Nanobody variants against a UspA domain protein

The surface that this nanobody covers on its target, a UspA domain protein from Nostocaceae, is made up of β-strands, the helices that flank them and a little of the adjoining loops. It mixes hydrophobic and charged side chains with exposed backbone. All structures described here are computational predictions, and each outcome is calculated from the modelled interface rather than measured.

Target sequence: MFHKILVAINNTEIGQQVFQEALSLATANNAELLLLHVISPVDDEELNFPSPQADSIYGSFHTHGVEYYVRQWEALKKHRIEFLTLLTNQAIAQNINARFIQEIGTPSRLICEIAQTWKADLIIIGRRGLTGINELLLGSVSNYVLHHASCSVLTVQGKTPVTQKTSQAA

Starting nanobody: QVQLVESGGGLVQPGGSLRLSCAASGFDIEQELMTWVRQAPGKGPEWIAVIFGDYISNRTDSTKGRFTISRDNAKNTLYLQMTSLKPEDTALYYCAKVQGYGTPPEYRGPGTQVTVSS

Modelled complex:
Amino acid sequence: MFHKILVAINNTEIGQQVFQEALSLATANNAELLLLHVISPVDDEELNFPSPQADSIYGSFHTHGVEYYVRQWEALKKHRIEFLTLLTNQAIAQNINARFIQEIGTPSRLICEIAQTWKADLIIIGRRGLTGINELLLGSVSNYVLHHASCSVLTVQGKTPVTQKTSQAA
Amino acid sequence: QVQLVESGGGLVQPGGSLRLSCAASGFDIEQELMTWVRQAPGKGPEWIAVIFGDYISNRTDSTKGRFTISRDNAKNTLYLQMTSLKPEDTALYYCAKVQGYGTPPEYRGPGTQVTVSS
């Protein structure tokens, strides 16, 4: 049924749940798996800078913290590559043809663009809690992908209530 | 048997152009994530660009706009068109089939040397 599955991974915790669902479907269908991670300074919790993507670029040129910002950005990219590699190797260990792509930009648009150019027949995306910045990530990305994808879309809902956990940990 | 063989390197004057070729056998490059990587002495590998289906991503800012990755599916061949060459572009250039950016290649060719010198 499905032959080319794109799985969009937007954070490490939910990324494991989303990946496991994608791996299960790829195994059941003997499908290829493409792992996609899009780093967005506006939406990415691990970057932890208070600026929109455009403001982040502007802030870098105008602050004495340029070298610090660059180091944090490079560390995030490296950490996400290591995470993607771990997941991809798990799929390969189960005889699934798996590859990954990491990009910087707008998650919703890149997910749809890459799915179209790779000719994916299924997009799998995750969903996180609805607190603060996380609400914006879930609403805008999921809604855009569902309306603009060139193929079927599956959403994977996290099992942990993020609103209660996030409020208590903060 | 998977094999990648690069060609087209050589000595070129600054400002010149070269077109590198990577002939692939044993797999279909249209179906794979392919890349050009360069390795200068004493430096780590530098990823020029990746291509996957119709998707292209440039990975090195200093070559963006000067180097163009492309592919001919009928010939199963990957290309790197290089223009406005500079001495700092001097390196061993090789093509590779990879799982993803920044990972060790699944397969790579022996490379072709590019030397930019007066």

In the starting design, CDR2 lies against target Leu34, Ile101, Glu103, Ile114, Thr117 and Trp118. CDR3 meets the strand bearing target Arg99 and Phe100 and reaches the helical residues Ile81 and Ile92, while binder Glu32 in CDR1 forms a salt bridge with target Arg99. Each variant is built on and compared with the incumbent, the best design so far.

1. Gly100→Lys, in CDR3, is predicted to weaken binding severely. The glycine only grazes target Phe100, yet with lysine in its place the nanobody cannot be positioned reliably. Glycine fits tight spaces and adopts backbone angles that other residues disfavor, and either property may matter here. The starting design remains the incumbent.

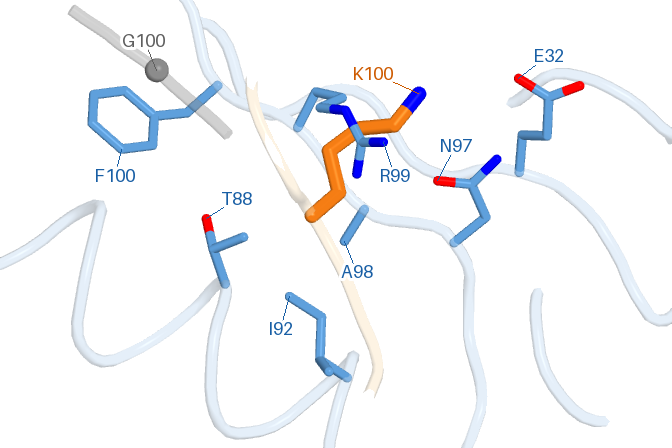
Gly100→Lys laid onto the incumbent's pose, with the old residue in gray, the new side chain in orange and target residues, including Ile92, Arg99 and Phe100, in blue. The close-ups each come from a single predicted structure, whose polar contacts are dashed; the text counts only contacts that most of the models share.

2. The CDR3 variant Val98→Leu underperforms in silico and is set aside. Valine's backbone forms a hydrogen bond with target Arg99, whereas leucine makes only marginal contact, and binder Tyr101 also loses its packing against target Ile81. The β-branched valine may hold the loop in a shape that supports both interactions.

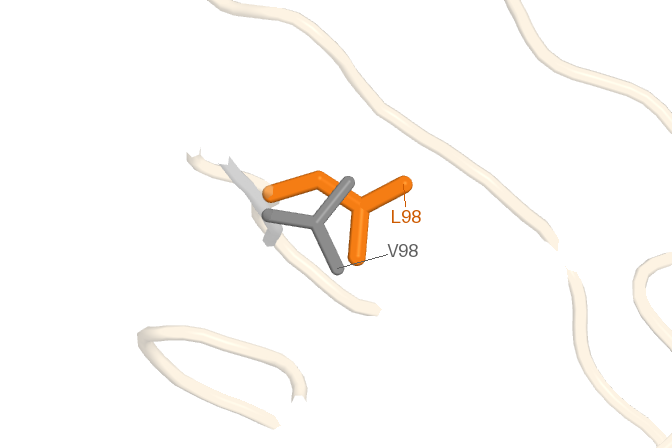
Val98→Leu in CDR3, with no target residue near enough to be drawn.

3. With Lys97→Gln in CDR3, predicted binding is essentially unchanged. The lysine places a positive charge near target Arg99, and the neutral glutamine merely brushes that residue. Removing a like charge can help an interface, but this repulsion appears to cost little, and the incumbent keeps its lysine.

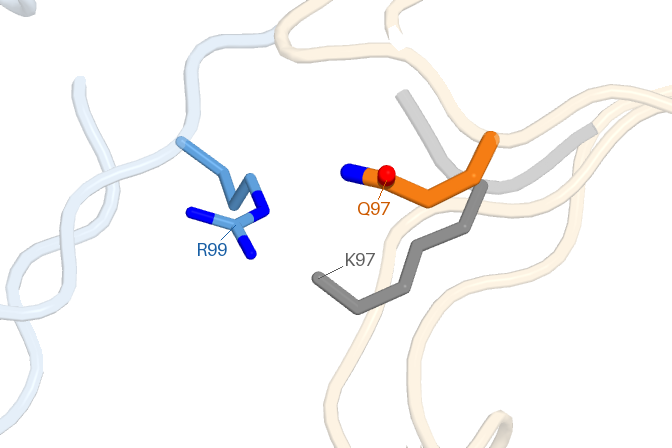
Lys97→Gln beside target Arg99.

4. Asp54→Asn, in CDR2, is expected to leave affinity about where it was. Both side chains rest against target Thr117, so that contact does not seem to require a charge. Elsewhere, binder Gln31 gains a backbone hydrogen bond to target Arg99, and binder Lys97 no longer sits close to that arginine, with no net benefit. The mutation is not retained.

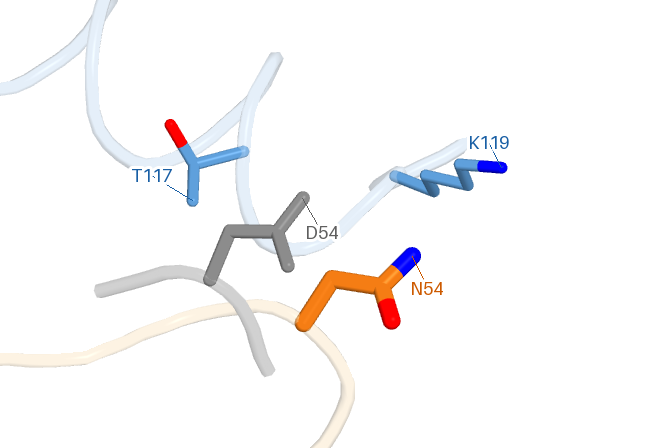
Asp54→Asn with target Thr117 and Lys119.

5. Predicted binding is far weaker for Gly100→Phe. In place of the glycine's light touch on target Phe100, the model offers no trustworthy arrangement of the complex. An aromatic ring thus fares as poorly as lysine, which suggests a problem of space or backbone conformation more than of charge. Glycine stays.

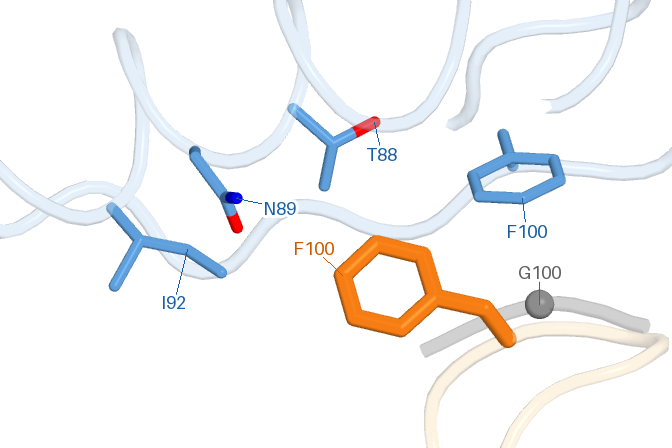
Binder Gly100→Phe among target Thr88, Asn89, Ile92 and Phe100.

6. Gln99→Arg, in CDR3, is predicted to strengthen binding, and this variant becomes the incumbent. Like glutamine, the arginine lies against target Ile92 and pairs its backbone with that of target Phe100. Binder Gln31 gains a backbone hydrogen bond to target Arg99, and the like-charge contact of binder Lys97 disappears, but the same shifts accompany Asp54→Asn without benefit. The longer side chain may fit this surface better, although these contacts do not establish the cause.

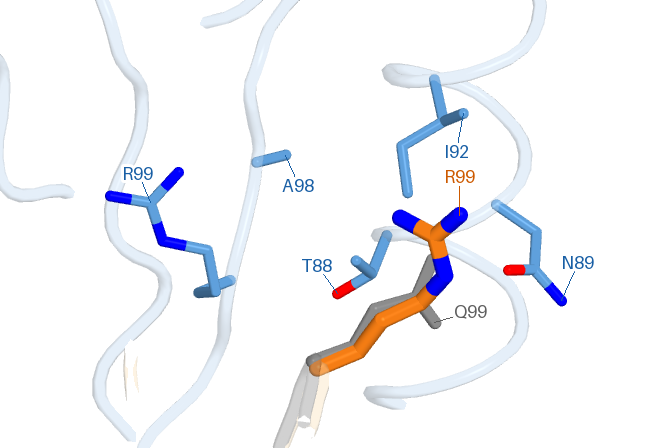
Binder Gln99→Arg with target Thr88, Asn89, Ile92, Ala98 and Arg99.

7. Gln31→Asp, in CDR1, performs on a par with the new incumbent in silico and is not carried forward. Either residue forms a hydrogen bond to target Arg99 through its backbone, which plausibly explains why a shorter, negatively charged side chain makes so little difference.

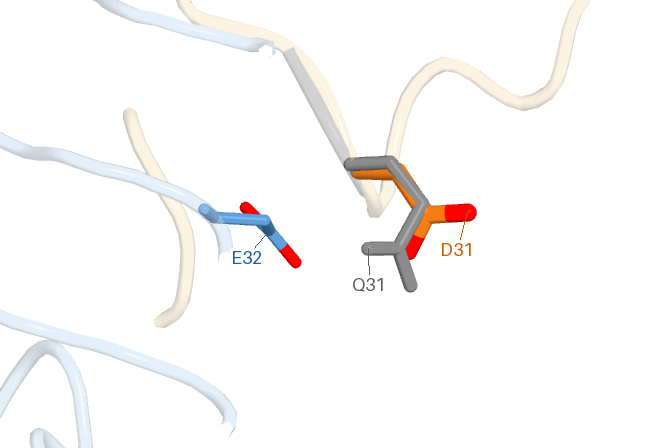
Gln31→Asp near target Glu32.

8. Binder Arg99→Leu leaves predicted binding about the same. Leucine preserves the backbone pairing with target Phe100 and trades contact with Ile92 for packing against target Thr85, Thr88 and Phe100. Around target Arg99, binder Glu106 gains a salt bridge, binder Lys97 again brings its charge close, and binder Gln31 loses its hydrogen bond. These changes may offset one another, and a positive charge appears unnecessary at this position. The incumbent retains arginine.

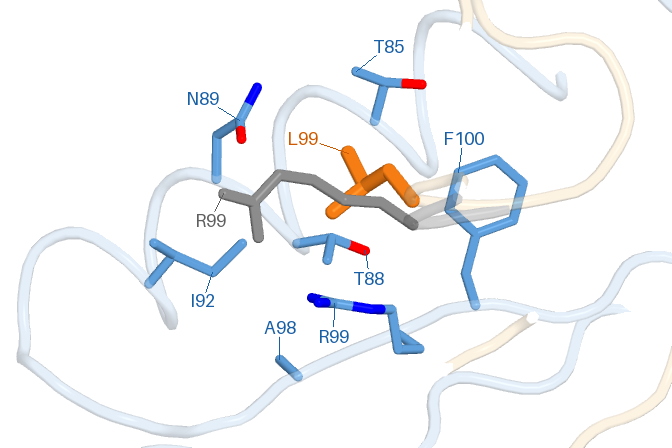
Binder Arg99→Leu with target residues including Thr85, Thr88, Ile92 and Phe100.

9. At the same binder position, Arg99→Trp is expected to reduce affinity sharply and is discarded. Tryptophan keeps the contacts with target Ile92 and Phe100, and binder Thr103 newly meets target Thr85. However, binder Gln31 loses its hydrogen bond to target Arg99, and binder Asp54 loses both its backbone hydrogen bond with target Thr117 and its salt bridge with target Lys119. Accommodating the rigid indole may shift the nanobody enough to disturb the other loops.

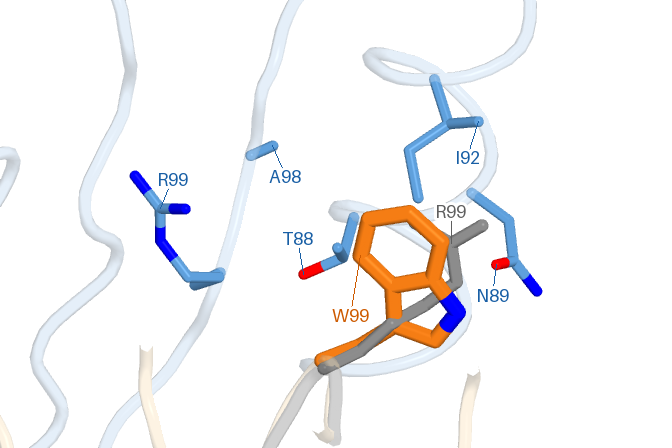
Binder Arg99→Trp with target Thr88, Asn89, Ile92, Ala98 and Arg99.

10. Predicted binding is reduced by Leu33→Trp in CDR1. Leucine lies against target Arg99, and tryptophan extends that contact to target Leu34, Phe100 and Ile101. Binder Phe52, meanwhile, exchanges target Leu34 and Arg99 for Ile114, binder Tyr55 picks up target Glu113, and the hydrogen bond from binder Gln31 is lost. The large ring seems to gain its contacts by displacing a neighbor, and leucine is kept.

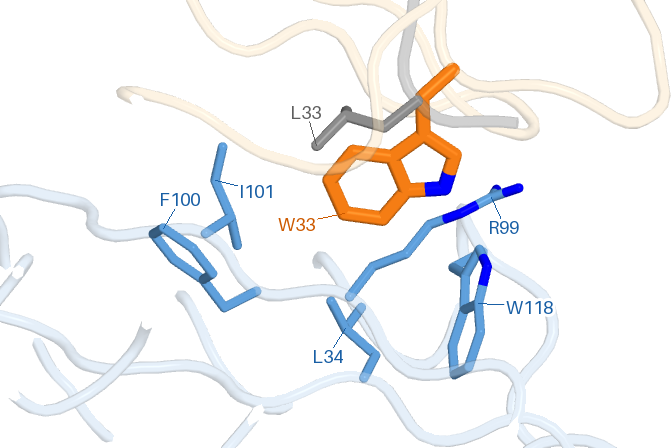
Leu33→Trp with target Leu34, Arg99, Phe100, Ile101 and Trp118.

11. Gly100→Lys, now made alongside binder Arg99, again underperforms by a wide margin in silico. Glycine has only a glancing contact with target Phe100, and the lysine variant yields no dependable binding mode to compare with it. The apparent need for glycine persists despite the changed neighbor, and the incumbent stands.

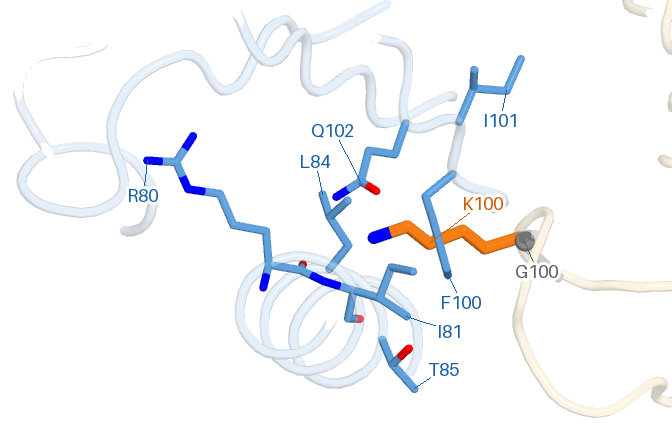
Gly100→Lys laid onto the incumbent's pose, with target residues including Ile81, Leu84, Thr85 and Phe100.

12. Ser57→Tyr, in CDR2, is predicted to weaken binding greatly. Serine forms a hydrogen bond with target Glu103, whereas the placement of the tyrosine variant is too uncertain for contacts to be assigned. Tyrosine also carries a hydroxyl, but at the end of a bulky ring that probably cannot fit where serine does. Serine is retained.

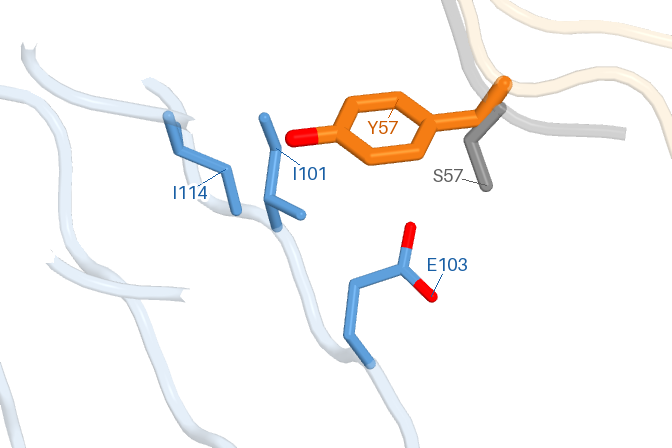
Ser57→Tyr laid onto the incumbent's pose, with target Ile101, Glu103 and Ile114.

13. For Gly53→Arg, also in CDR2, predicted binding is much weaker, so the incumbent is unchanged. Glycine scarcely reaches target Thr117. Arginine lies against target Trp118 but brings its positive charge near target Lys4, and the adjacent binder Asp54 loses its backbone hydrogen bond with target Thr117. Repulsion and a displaced loop backbone may together outweigh the added packing.

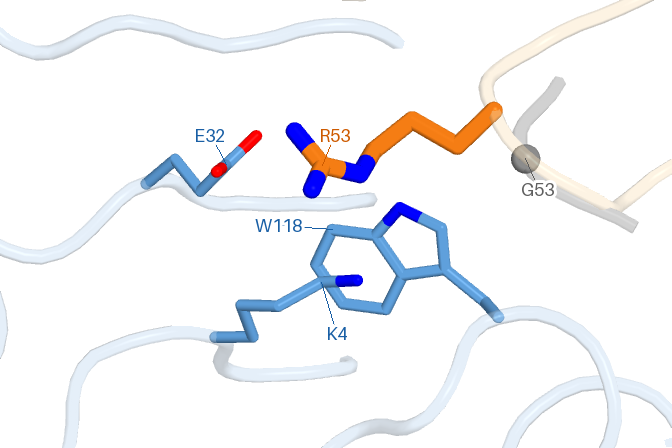
Gly53→Arg with target Lys4, Glu32 and Trp118.

14. The CDR2 variant Phe52→Leu outperforms the incumbent in silico and replaces it. Leucine touches the same target residues as phenylalanine, namely Leu34, Arg99 and Trp118, so the contacts alone do not account for the gain. One possibility is that a smaller, more flexible hydrophobic side chain settles into this patch with less strain.

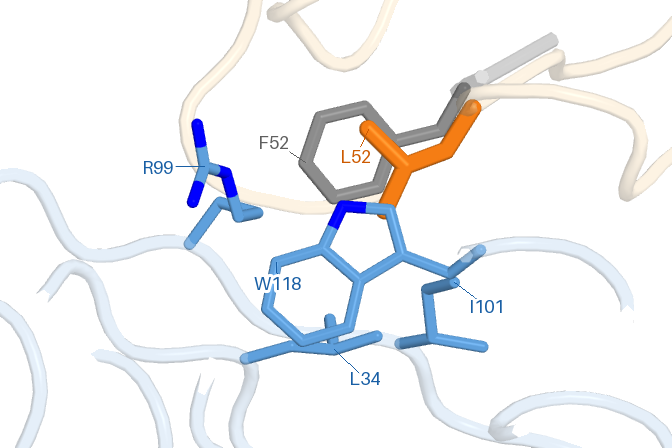
Phe52→Leu with target Leu34, Arg99, Ile101 and Trp118.

15. Gln31→Asp, repeated with binder Leu52 in place, has no appreciable effect on predicted binding. The backbone hydrogen bond to target Arg99 survives once more, supporting the view that this CDR1 position contributes mainly through its main chain. Glutamine remains.

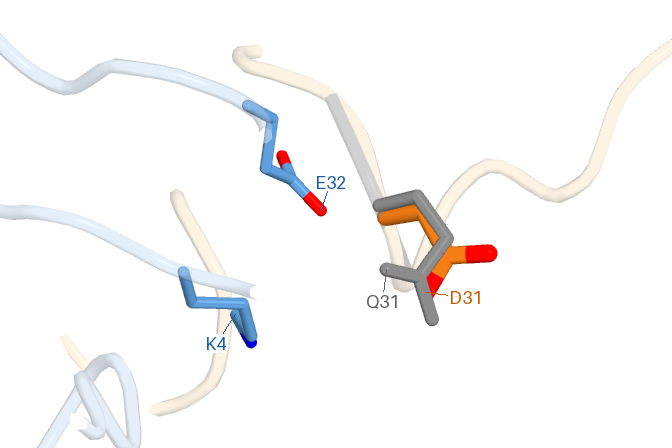
Gln31→Asp with target Lys4 and Glu32.

16. Predicted binding is about unchanged by Asp54→Leu in CDR2, and the mutation is not adopted. Leucine keeps both the packing and the backbone hydrogen bond with target Thr117 but cannot form aspartate's salt bridge with target Lys119. Together with the asparagine variant, this suggests that the negative charge is dispensable.

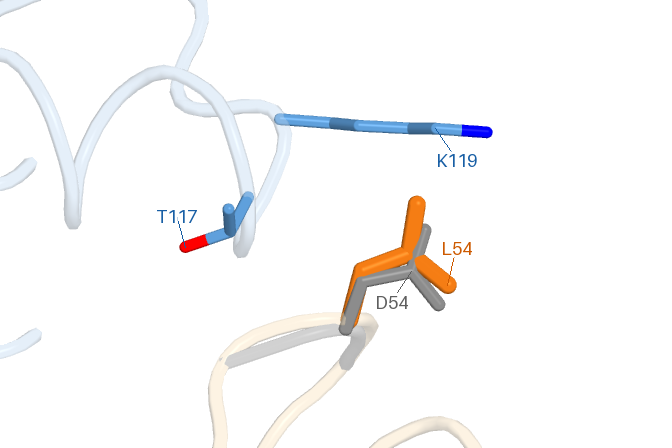
Asp54→Leu with target Thr117 and Lys119.

The best design overall is Phe52→Leu/Gln99→Arg. Its predicted binding is far stronger than that of the starting nanobody, and its interface is modelled with confidence.

Final nanobody: QVQLVESGGGLVQPGGSLRLSCAASGFDIEQELMTWVRQAPGKGPEWIAVILGDYISNRTDSTKGRFTISRDNAKNTLYLQMTSLKPEDTALYYCAKVRGYGTPPEYRGPGTQVTVSS

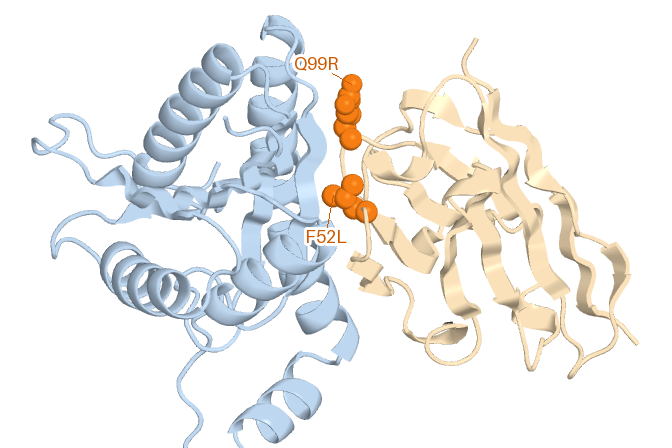
The final complex, with the target in pale blue, the binder in pale orange and the changed binder side chains, Leu52 and Arg99, as orange spheres.

The predictions favor a binder that engages the target's exposed backbone and covers the nearby hydrophobic patches without crowding them. In CDR3, binder position 99 pairs with the backbone of target Phe100 and is best served by arginine or leucine among the residues tried. In the final model its arginine lies against target Ile92 and also forms hydrogen bonds with target Asn97 and the backbone of Ala98. Valine is preferred to leucine at binder position 98, and glycine to lysine or phenylalanine at 100, while binder Tyr101 and Thr103 cover target Ile81 and Phe100, respectively.

In CDR2, the predictions favor a medium-sized aliphatic residue at position 52, facing target Leu34, Arg99 and Trp118, followed by glycine at 53. Binder Tyr55, Ser57 and Arg59 supply hydrogen bonds and a complementary charge to target Glu103, and in CDR1 binder Glu32 and Leu33 engage target Arg99. The roles of binder Glu32, Tyr55, Arg59, Tyr101 and Thr103 rest on modelled contacts alone, since no variant alters them. Binder positions 31 and 54 form hydrogen bonds through their backbones and tolerate the substitutions tried.

What the predictions disfavor most consistently is added bulk in the binder: tryptophan at 33 or 99, tyrosine at 57, and large side chains in place of Gly53 or Gly100, even where the new residue touches more of the target.